The binder covers a surface made of helices, short strands and loops on an OmpR/PhoB-type domain-containing protein from Vibrionales. One helix runs through this surface, presenting small polar side chains, hydrophobic ones and charges, with the strands and loops alongside. The binder is a helical miniprotein of 83 residues.

Target sequence: MNTDSYPVIEGERLEQNEVLEVSGKVIELNTKLIRNLENGYVVGTMPLAYRKIILFMNRHRGQLFSVRQLKSIGWEGERVTNSSVIVAISEIRSILGDGLILTITGEGYVFQP

Starting binder sequence: SNAVSRKKAFKDELDEDAPEIIADMLSMGLPVERVEEILRREYNYALESVSDPEIKKELREIYKEVKKILAKEKAGAAAAAGQ

The predicted pose of the binder on its target:
């Protein structure tokens, strides 16, 4: 059965060892710790839902993700509001820097490092 | 969650639900100053991605309402802290 009109990326799963190296930082699915890429020191933390969002967007660089899609990616079957996505994107930008996630007003967000 | 309002993206989420969005962020445990910074940055990003002056005008009106609500929240928080 095709349900692409709801969760856009149904069935696709991140690997437990999924990793993103960007802006001099390392983000890993399996730990909330964010490390400096060069020296390995902990420089912050990121909640699981936010890690899921940015790691998934990284797999699909340049792809537009709606707020509904990001809710499904970060929280799957949990009921959250659109505010949760707004907070998540803002926190990811605070950690990784401005300019990596593009806002497309009326449409959603794009990860384009 | 209103399906019609989703057609307008960030504008719809703030315009339709500004008091609810702010209240929801506060209920997540975010300090009002953090909510203020998040919504200010979202407004600036939304404004940057739009060239239509009518949409820019609507975004500015939405953000003006957001600022009014946040000013009331900050005043209430300051009064409670001073007690």
């Amino acid at each position: 059965m095709n349900t692409d009109s709801y969760p856009v990326i149904e069935g696709e799963r991140l690997e437990q060892n999924e990793v993103l190296e960007v802006s001099g930082k390392v983000i890993e699915l399996n730990t909330k710790l964010i490390r400096n890429l060069e020296n390995g020191y902990v420089v912050g933390t990121m909640p699981l839902a936010y890690r899921k969002i940015i790691l998934f967007m990284n797999r699909h660089r340049g792809q537009l993700f709606s707020v509904r899609q990001l809710k499904s990616i970060g929280w799957e079957g949990e009921r959250v509001t659109n505010s949760s996505v707004i907070v998540a994107i803002s926190e990811i930008r605070s950690i990784l820097g401005d300019g990596l996630i593009l806002t497309i007003t009326g449409e959603g967000y794009v990860f384009q490092p | 969650s209103n399906a019609v309002s989703r057609k307008k993206a960030f504008k719809d989420e703030l315009d339709e639900d500004a008091p609810e969005i702010i209240a929801d962020m506060l209920s997540m445990g975010l300090p009002v100053e953090r909510v203020e910074e998040i919504l200010r940055r979202e407004y600036n990003y939304a404004l940057e991605s739009v060239s239509d002056p009518e949409i820019k005008k609507e975004l500015r009106e939405i953000y003006k309402e957001v600022k009014k609500i946040l000013a009331k929240e900050k005043a209430g928080a300051a009064a409670a802290a001073g007690q």

All structures and binding effects here come from computer prediction, with nothing measured. Each round mutates the binder and compares it with the baseline, the best design so far, which is initially the starting sequence.

## Round 1

What follows from E42K and Y45F, both in binder helix 3?

Result: Predicted binding is much weaker, with no reliable bound arrangement. Binder E42 forms a salt bridge with target R93 and a hydrogen bond with target Y109; lysine would instead bring like charges together. Phenylalanine lacks the hydroxyl that lets binder Y45 hydrogen-bond to target D98. Either change could be responsible.

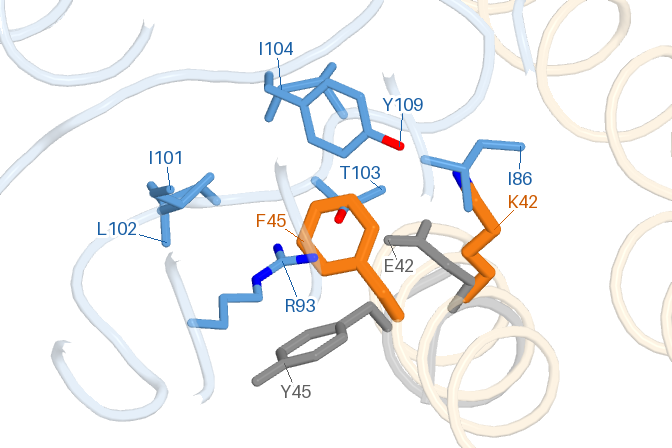
E42K and Y45F overlaid on the baseline pose near target R93 and Y109, with old side chains gray, new ones orange and target residues blue. In every panel, a dashed line is a polar contact in that particular model; only those that persist from model to model count as bonds in the text.

## Round 2

How does the binder respond to F10I, L30R, R41V and A46I?

Result: Predicted binding weakens sharply, and the binder cannot be placed with confidence. Binder loop residue L30 rests on target V87, a hydrophobic partner probably ill suited to arginine. Valine cannot reproduce binder R41's bonds to target S94 and D98. The mutations at 10 and 46 alter residues near target G106 and T105, and no single cause stands out.

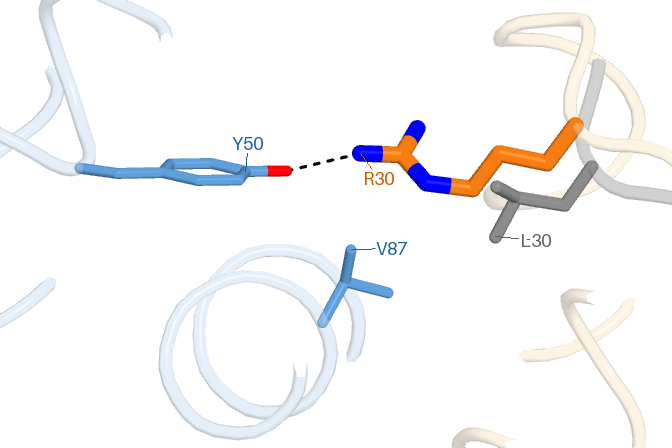
L30R with target Y50 and V87.

## Round 3

What do K7E, M25L, R41M and Y45W do together?

Result: The variant is predicted to bind far more weakly and has no dependable pose. Binder M25, in helix 2, lies against target S83, I86 and V87, where branched leucine may fit differently. R41M and Y45W remove the charge and the hydroxyl that engage target D98. Binder K7 only grazes the target.

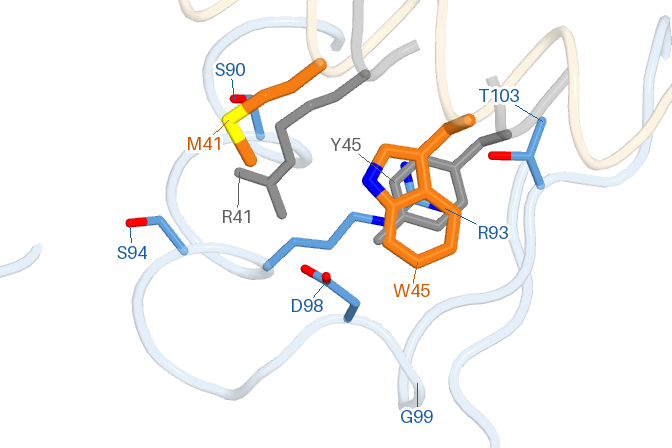
Y45W and R41M near target R93, S94 and D98.

## Round 4

Do K7R in helix 1 and S49E in helix 3 make a difference?

Result: Predicted binding is about the same, so neither is kept. Binder E49 preserves serine's hydrogen bonds to target T105, including its backbone, and adds packing against target I104. Binder R7 has no lasting contact. Position 49 appears to have room for a longer polar side chain.

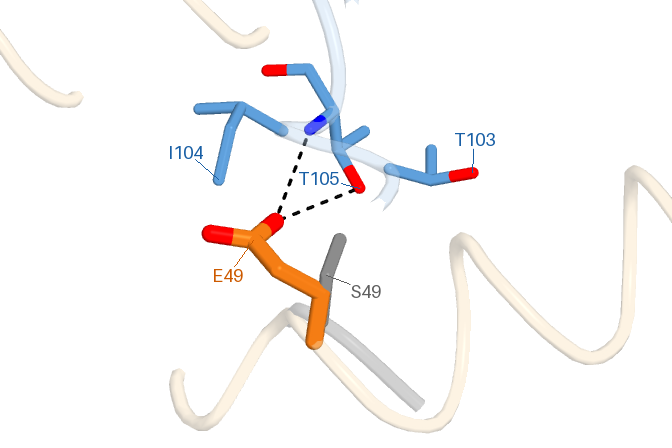
S49E beside target T103, I104 and T105.

## Round 5

What happens with E13D, I21A, D24H and R41K?

Result: This combination has weaker predicted binding. Binder K41 fails to hold arginine's contacts with target S94 and D98. Binder H24 retains the hydrogen bonds to target T81 and S83, while D13 bonds to target N82 and G106 through backbone groups. Position 21 only brushes target S83 either way. The loss at 41 is conspicuous, but this round does not isolate it.

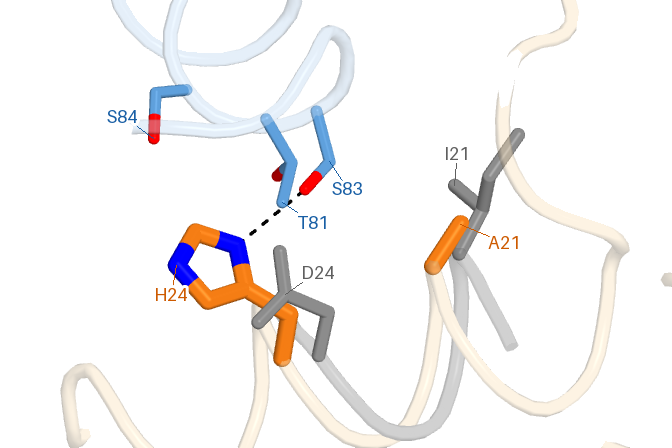
D24H and I21A near target T81, S83 and S84.

## Round 6

How does helix 3 fare with I38A and R41K?

Result: Predicted binding is far weaker, and no trustworthy complex emerges. Binder I38 packs against target S90, and alanine would leave much of that space empty. Lysine keeps the charge at 41 but has fewer ways to hydrogen-bond than arginine. The two changes may compound each other.

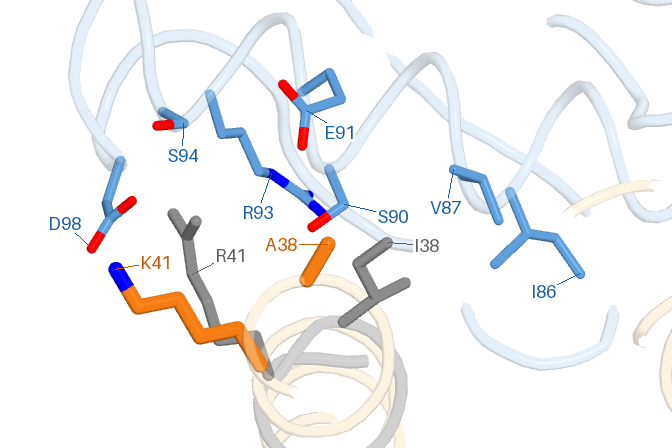
I38A and R41K near target V87, S90, S94 and D98.

## Round 7

What comes of F10Y, D24A, Y45M and V50R?

Result: A much weaker interaction is predicted, with the binder's position unresolved. Alanine cannot accept binder D24's hydrogen bonds from target T81 and S83, and methionine lacks Y45's ring and hydroxyl. V50R also places a long, charged side chain where valine meets target T105. Binder F10 has little contact to lose.

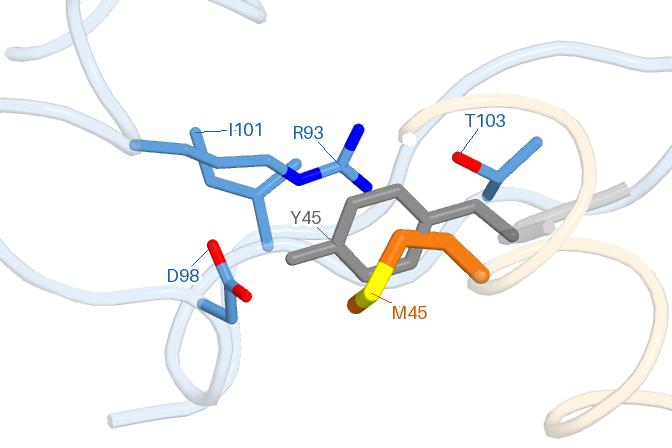
Y45M near target R93, D98 and T103.

## Round 8

What is the effect of K7R, M28F, L30F and E42D?

Result: Binding is predicted to be much weaker, without a convincing pose. Rigid rings at binder positions 28 and 30 may crowd target S84 and V87. Aspartate keeps the charge at 42 but may fall short of target R93 and Y109. K7R appeared without evident harm in round 4, so it is the least likely cause.

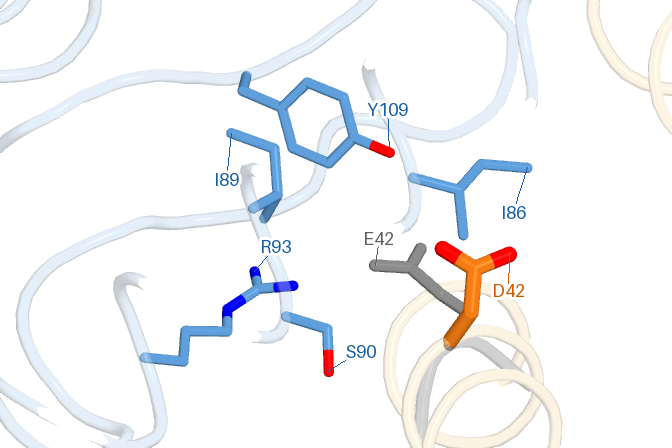
E42D near target I86, R93 and Y109.

## Round 9

Where do I21V, M28L, L30Y and Y45W leave the design?

Result: They leave predicted binding far weaker and the pose undetermined. Binder positions 21 and 28 stay aliphatic beside target S83 and S84. The larger changes put tyrosine where leucine meets target V87, and tryptophan where tyrosine meets target R93, D98 and T103. Excess bulk is a plausible but unproven explanation.

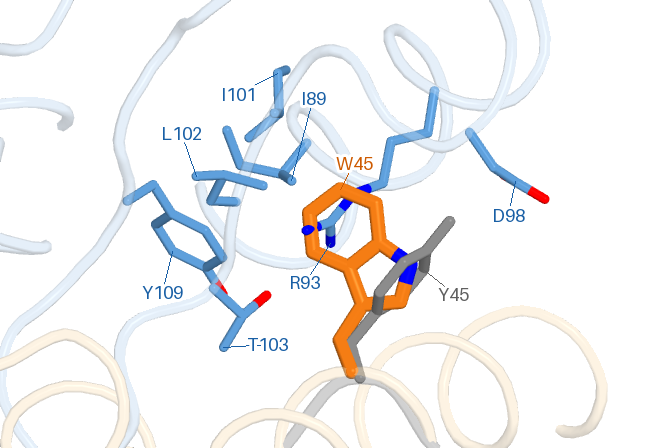
Y45W overlaid on the baseline pose near target R93, D98 and T103.

## Round 10

What happens when M25H in helix 2 joins I38Y in helix 3?

Result: Predicted binding becomes much weaker, and the binder finds no clear resting place. Binder M25 and I38 cover the target helix around I86, V87 and S90. Both replacements are rings with polar groups, which may fit this patch less closely than aliphatic side chains.

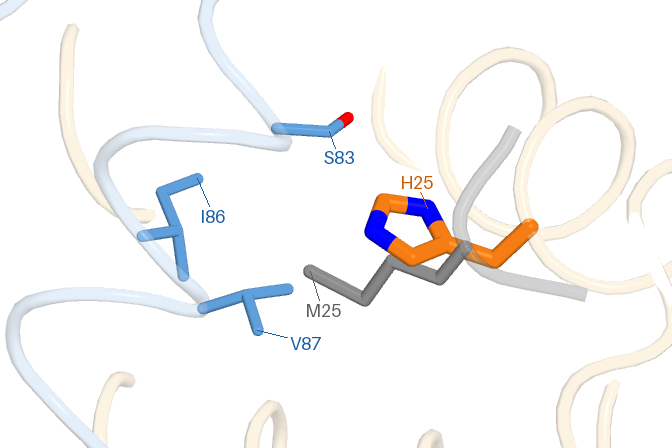
M25H overlaid on the baseline pose beside target S83, I86 and V87.

## Round 11

How do two new arginines, E13R and M28R, affect the binder?

Result: Predicted binding is weaker by a large margin. Binder E13 hydrogen-bonds to and packs against target N82, whereas R13 only skims target V67 and residues around T105. Binder R28 replaces methionine's packing on target S84 with a hydrogen bond. Trading close contact for flexible, charged side chains may be costly here.

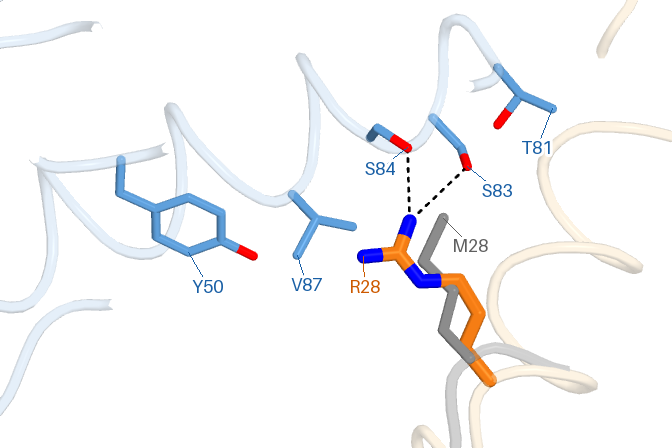
M28R near target S83, S84 and V87.

## Round 12

What do K8R, D24E, R34A and Y45E bring?

Result: They bring much weaker predicted binding and no credible bound model. R34A removes the binder's salt bridge to target E91, and Y45E would put a negative charge beside target D98. D24E lengthens a side chain already bonded to target T81 and S83. Binder K8 is peripheral, so the other three are likelier causes.

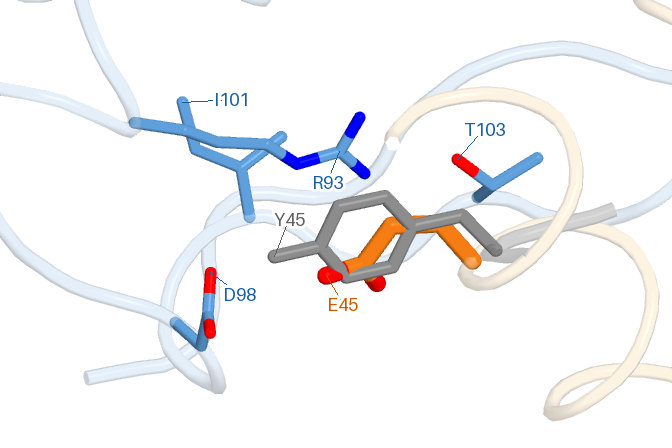
Y45E near target R93, D98 and T103.

## Round 13

What changes with F10W in helix 1 and S27G in helix 2?

Result: Predicted binding is stronger, and this variant becomes the baseline. Neither new residue holds a contact with the target. Elsewhere, binder E13 gains packing and a hydrogen bond at the backbone of target G106, and binder L14's backbone bonds to target N82. Binder D24 loses its hydrogen bond to target T81. The helices may settle differently, but the contacts do not show which mutation helps.

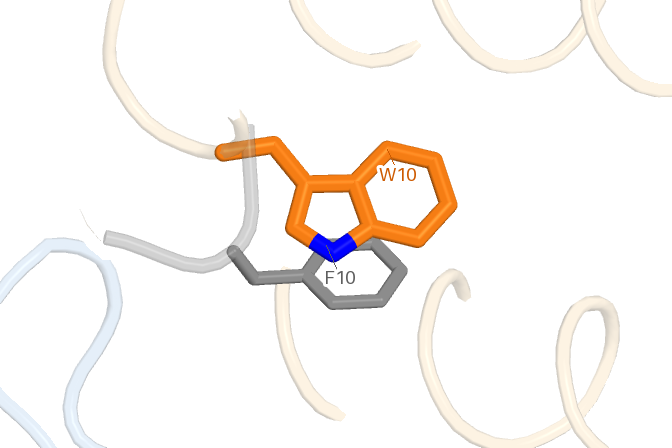
F10W, with no target residue close enough to be drawn.

## Round 14

How does this baseline respond to D24H and M25V in helix 2?

Result: The prediction is for far weaker binding, with no secure placement. Valine is shorter than binder M25 and less suited to a helix, and may not span target S83, I86 and V87. Binder position 24 now packs on target T81, and histidine kept local contacts there in round 5, which points tentatively to M25V.

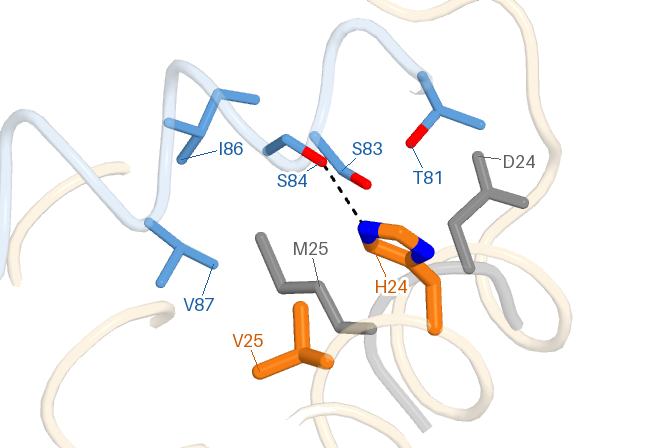
D24H and M25V near target T81, S83, I86 and V87.

## Round 15

What do R41P and Y45F do in helix 3?

Result: Predicted binding turns out much weaker. Binder P41 gives up the bonds to target S94 and D98, and proline probably distorts the helix. Binder F45 leaves target R93 and D98, packing on L102 and T103. The binder shifts, gaining packing on target I86 and V87 while helix 1 loses its bonds to target N82 and G106.

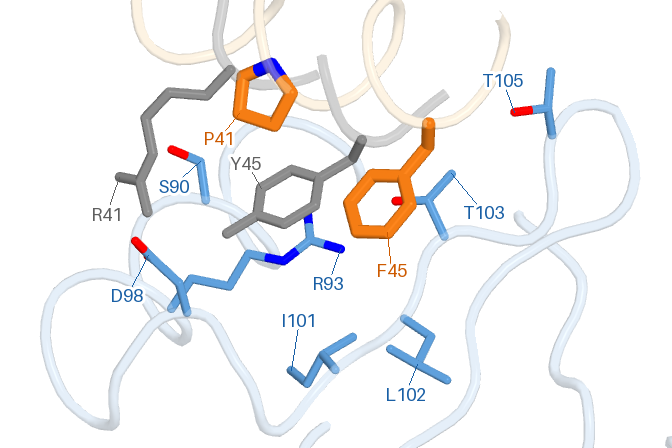
R41P and Y45F near target R93, D98, L102 and T103.

## Round 16

What is the outcome of E13T and Y45H?

Result: Predicted binding is essentially unchanged, and the baseline stays. Binder T13 keeps the hydrogen bond to target G106's backbone but not the packing. Binder H45 still packs on target R93 and D98 and hydrogen-bonds to D98, though it loses target T103. Histidine seems able to stand in for tyrosine as a polar ring.

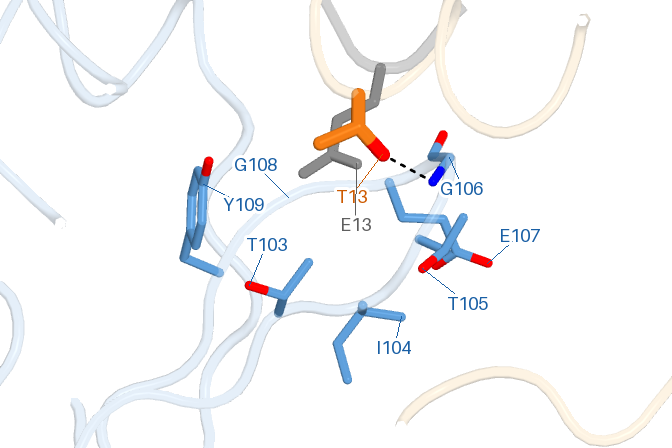
E13T near target T105, G106 and Y109.

## Round 17

How do S5A, L14V, Y45H and A46Q work together?

Result: The variant has stronger predicted binding and takes over as the baseline. Binder H45 hydrogen-bonds to target R93 as well as D98, while keeping tyrosine's packing. Binder Q46 retains alanine's contacts with target T105 and also reaches T103. In helix 1, V14 loses leucine's bond to target N82, and A5 makes no lasting contact. Elsewhere, binder D24 regains its bond to target T81, and R41 bonds to the backbone of target S90. Closer contact along helix 3 may explain the gain, but no mutation can be credited alone.

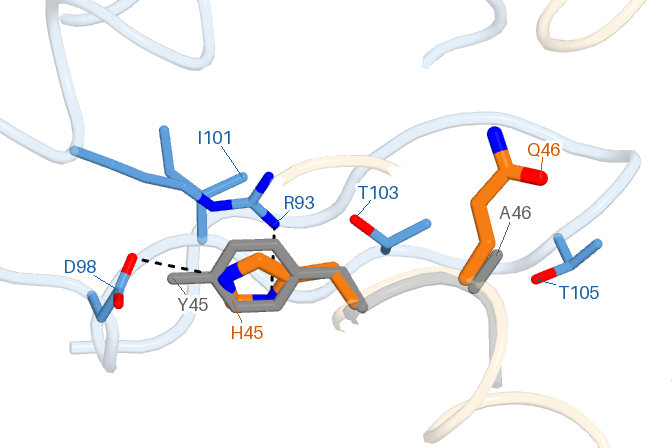
Y45H and A46Q near target R93, D98, T103 and T105.

## Round 18

What follows from R41K in helix 3 and I62V in helix 4?

Result: Predicted binding stays about level, and neither mutation is kept. Binder K41 loses arginine's contacts with target S90, R93, S94 and D98, and binder H45 loses its hydrogen bond to D98. Position 62 stays off the interface. The contacts do not explain why this costs so little, and the result cautions against blaming R41K alone in rounds 5 and 6.

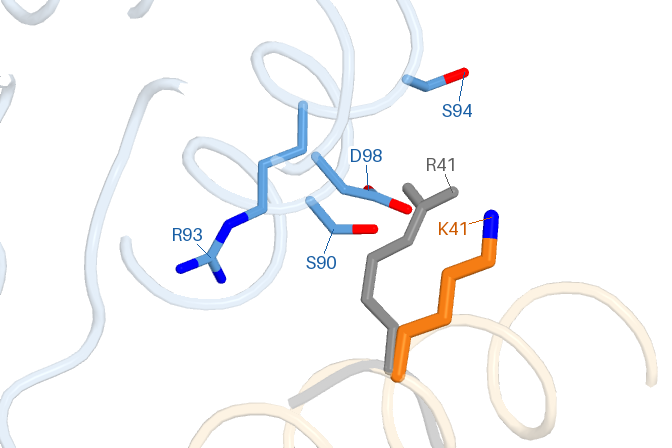
R41K near target S90, R93, S94 and D98.

## What this target wants

The best design is the round 17 variant, which carries F10W and S27G together with S5A, L14V, Y45H and A46Q. It is predicted to bind more strongly than the start, with a confidently modelled interface.

Final binder sequence: SNAVARKKAWKDEVDEDAPEIIADMLGMGLPVERVEEILRREYNHQLESVSDPEIKKELREIYKEVKKILAKEKAGAAAAAGQ

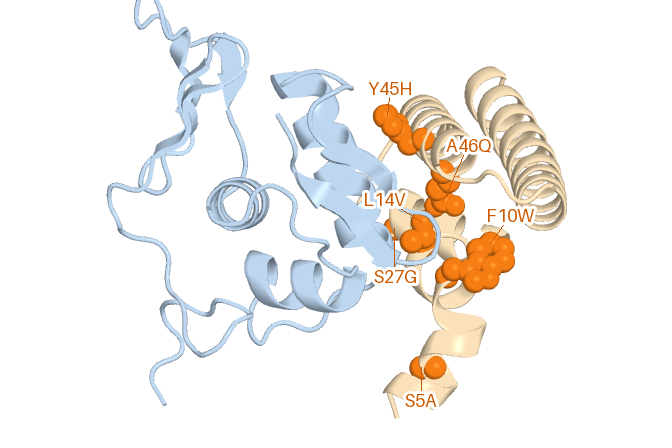
The final complex, with the target pale blue, the binder pale orange and side chains that differ from the start as orange spheres.

The predictions favor aliphatic side chains over the target helix: binder M25, M28, L30 and I38 cover target S83, S84, I86, V87 and S90. Around this patch they favor matched polar partners, with binder D24 facing target T81 and S83, R34 facing E91, and E42 facing R93 and Y109. Binder R41 reaches target S94 and D98, although lysine is tolerated in the final background.

At binder position 45, the favored side chain is a ring that can hydrogen-bond to target D98, either histidine or tyrosine. Binder Q46, S49 and V50 meet the target around T103 and T105, and position 49 also accepts glutamate. Helix 1 adds backbone-mediated bonds to target N82 and V67, and its contacts vary between designs.

The predictions argue against rings, added charges or much smaller side chains in the aliphatic patch, a reversed charge or shorter reach at 42, proline within helix 3, and replacing the polar ring at 45 with phenylalanine, tryptophan or a non-aromatic residue. Every round changes several residues at once, so these preferences are inferences from combinations.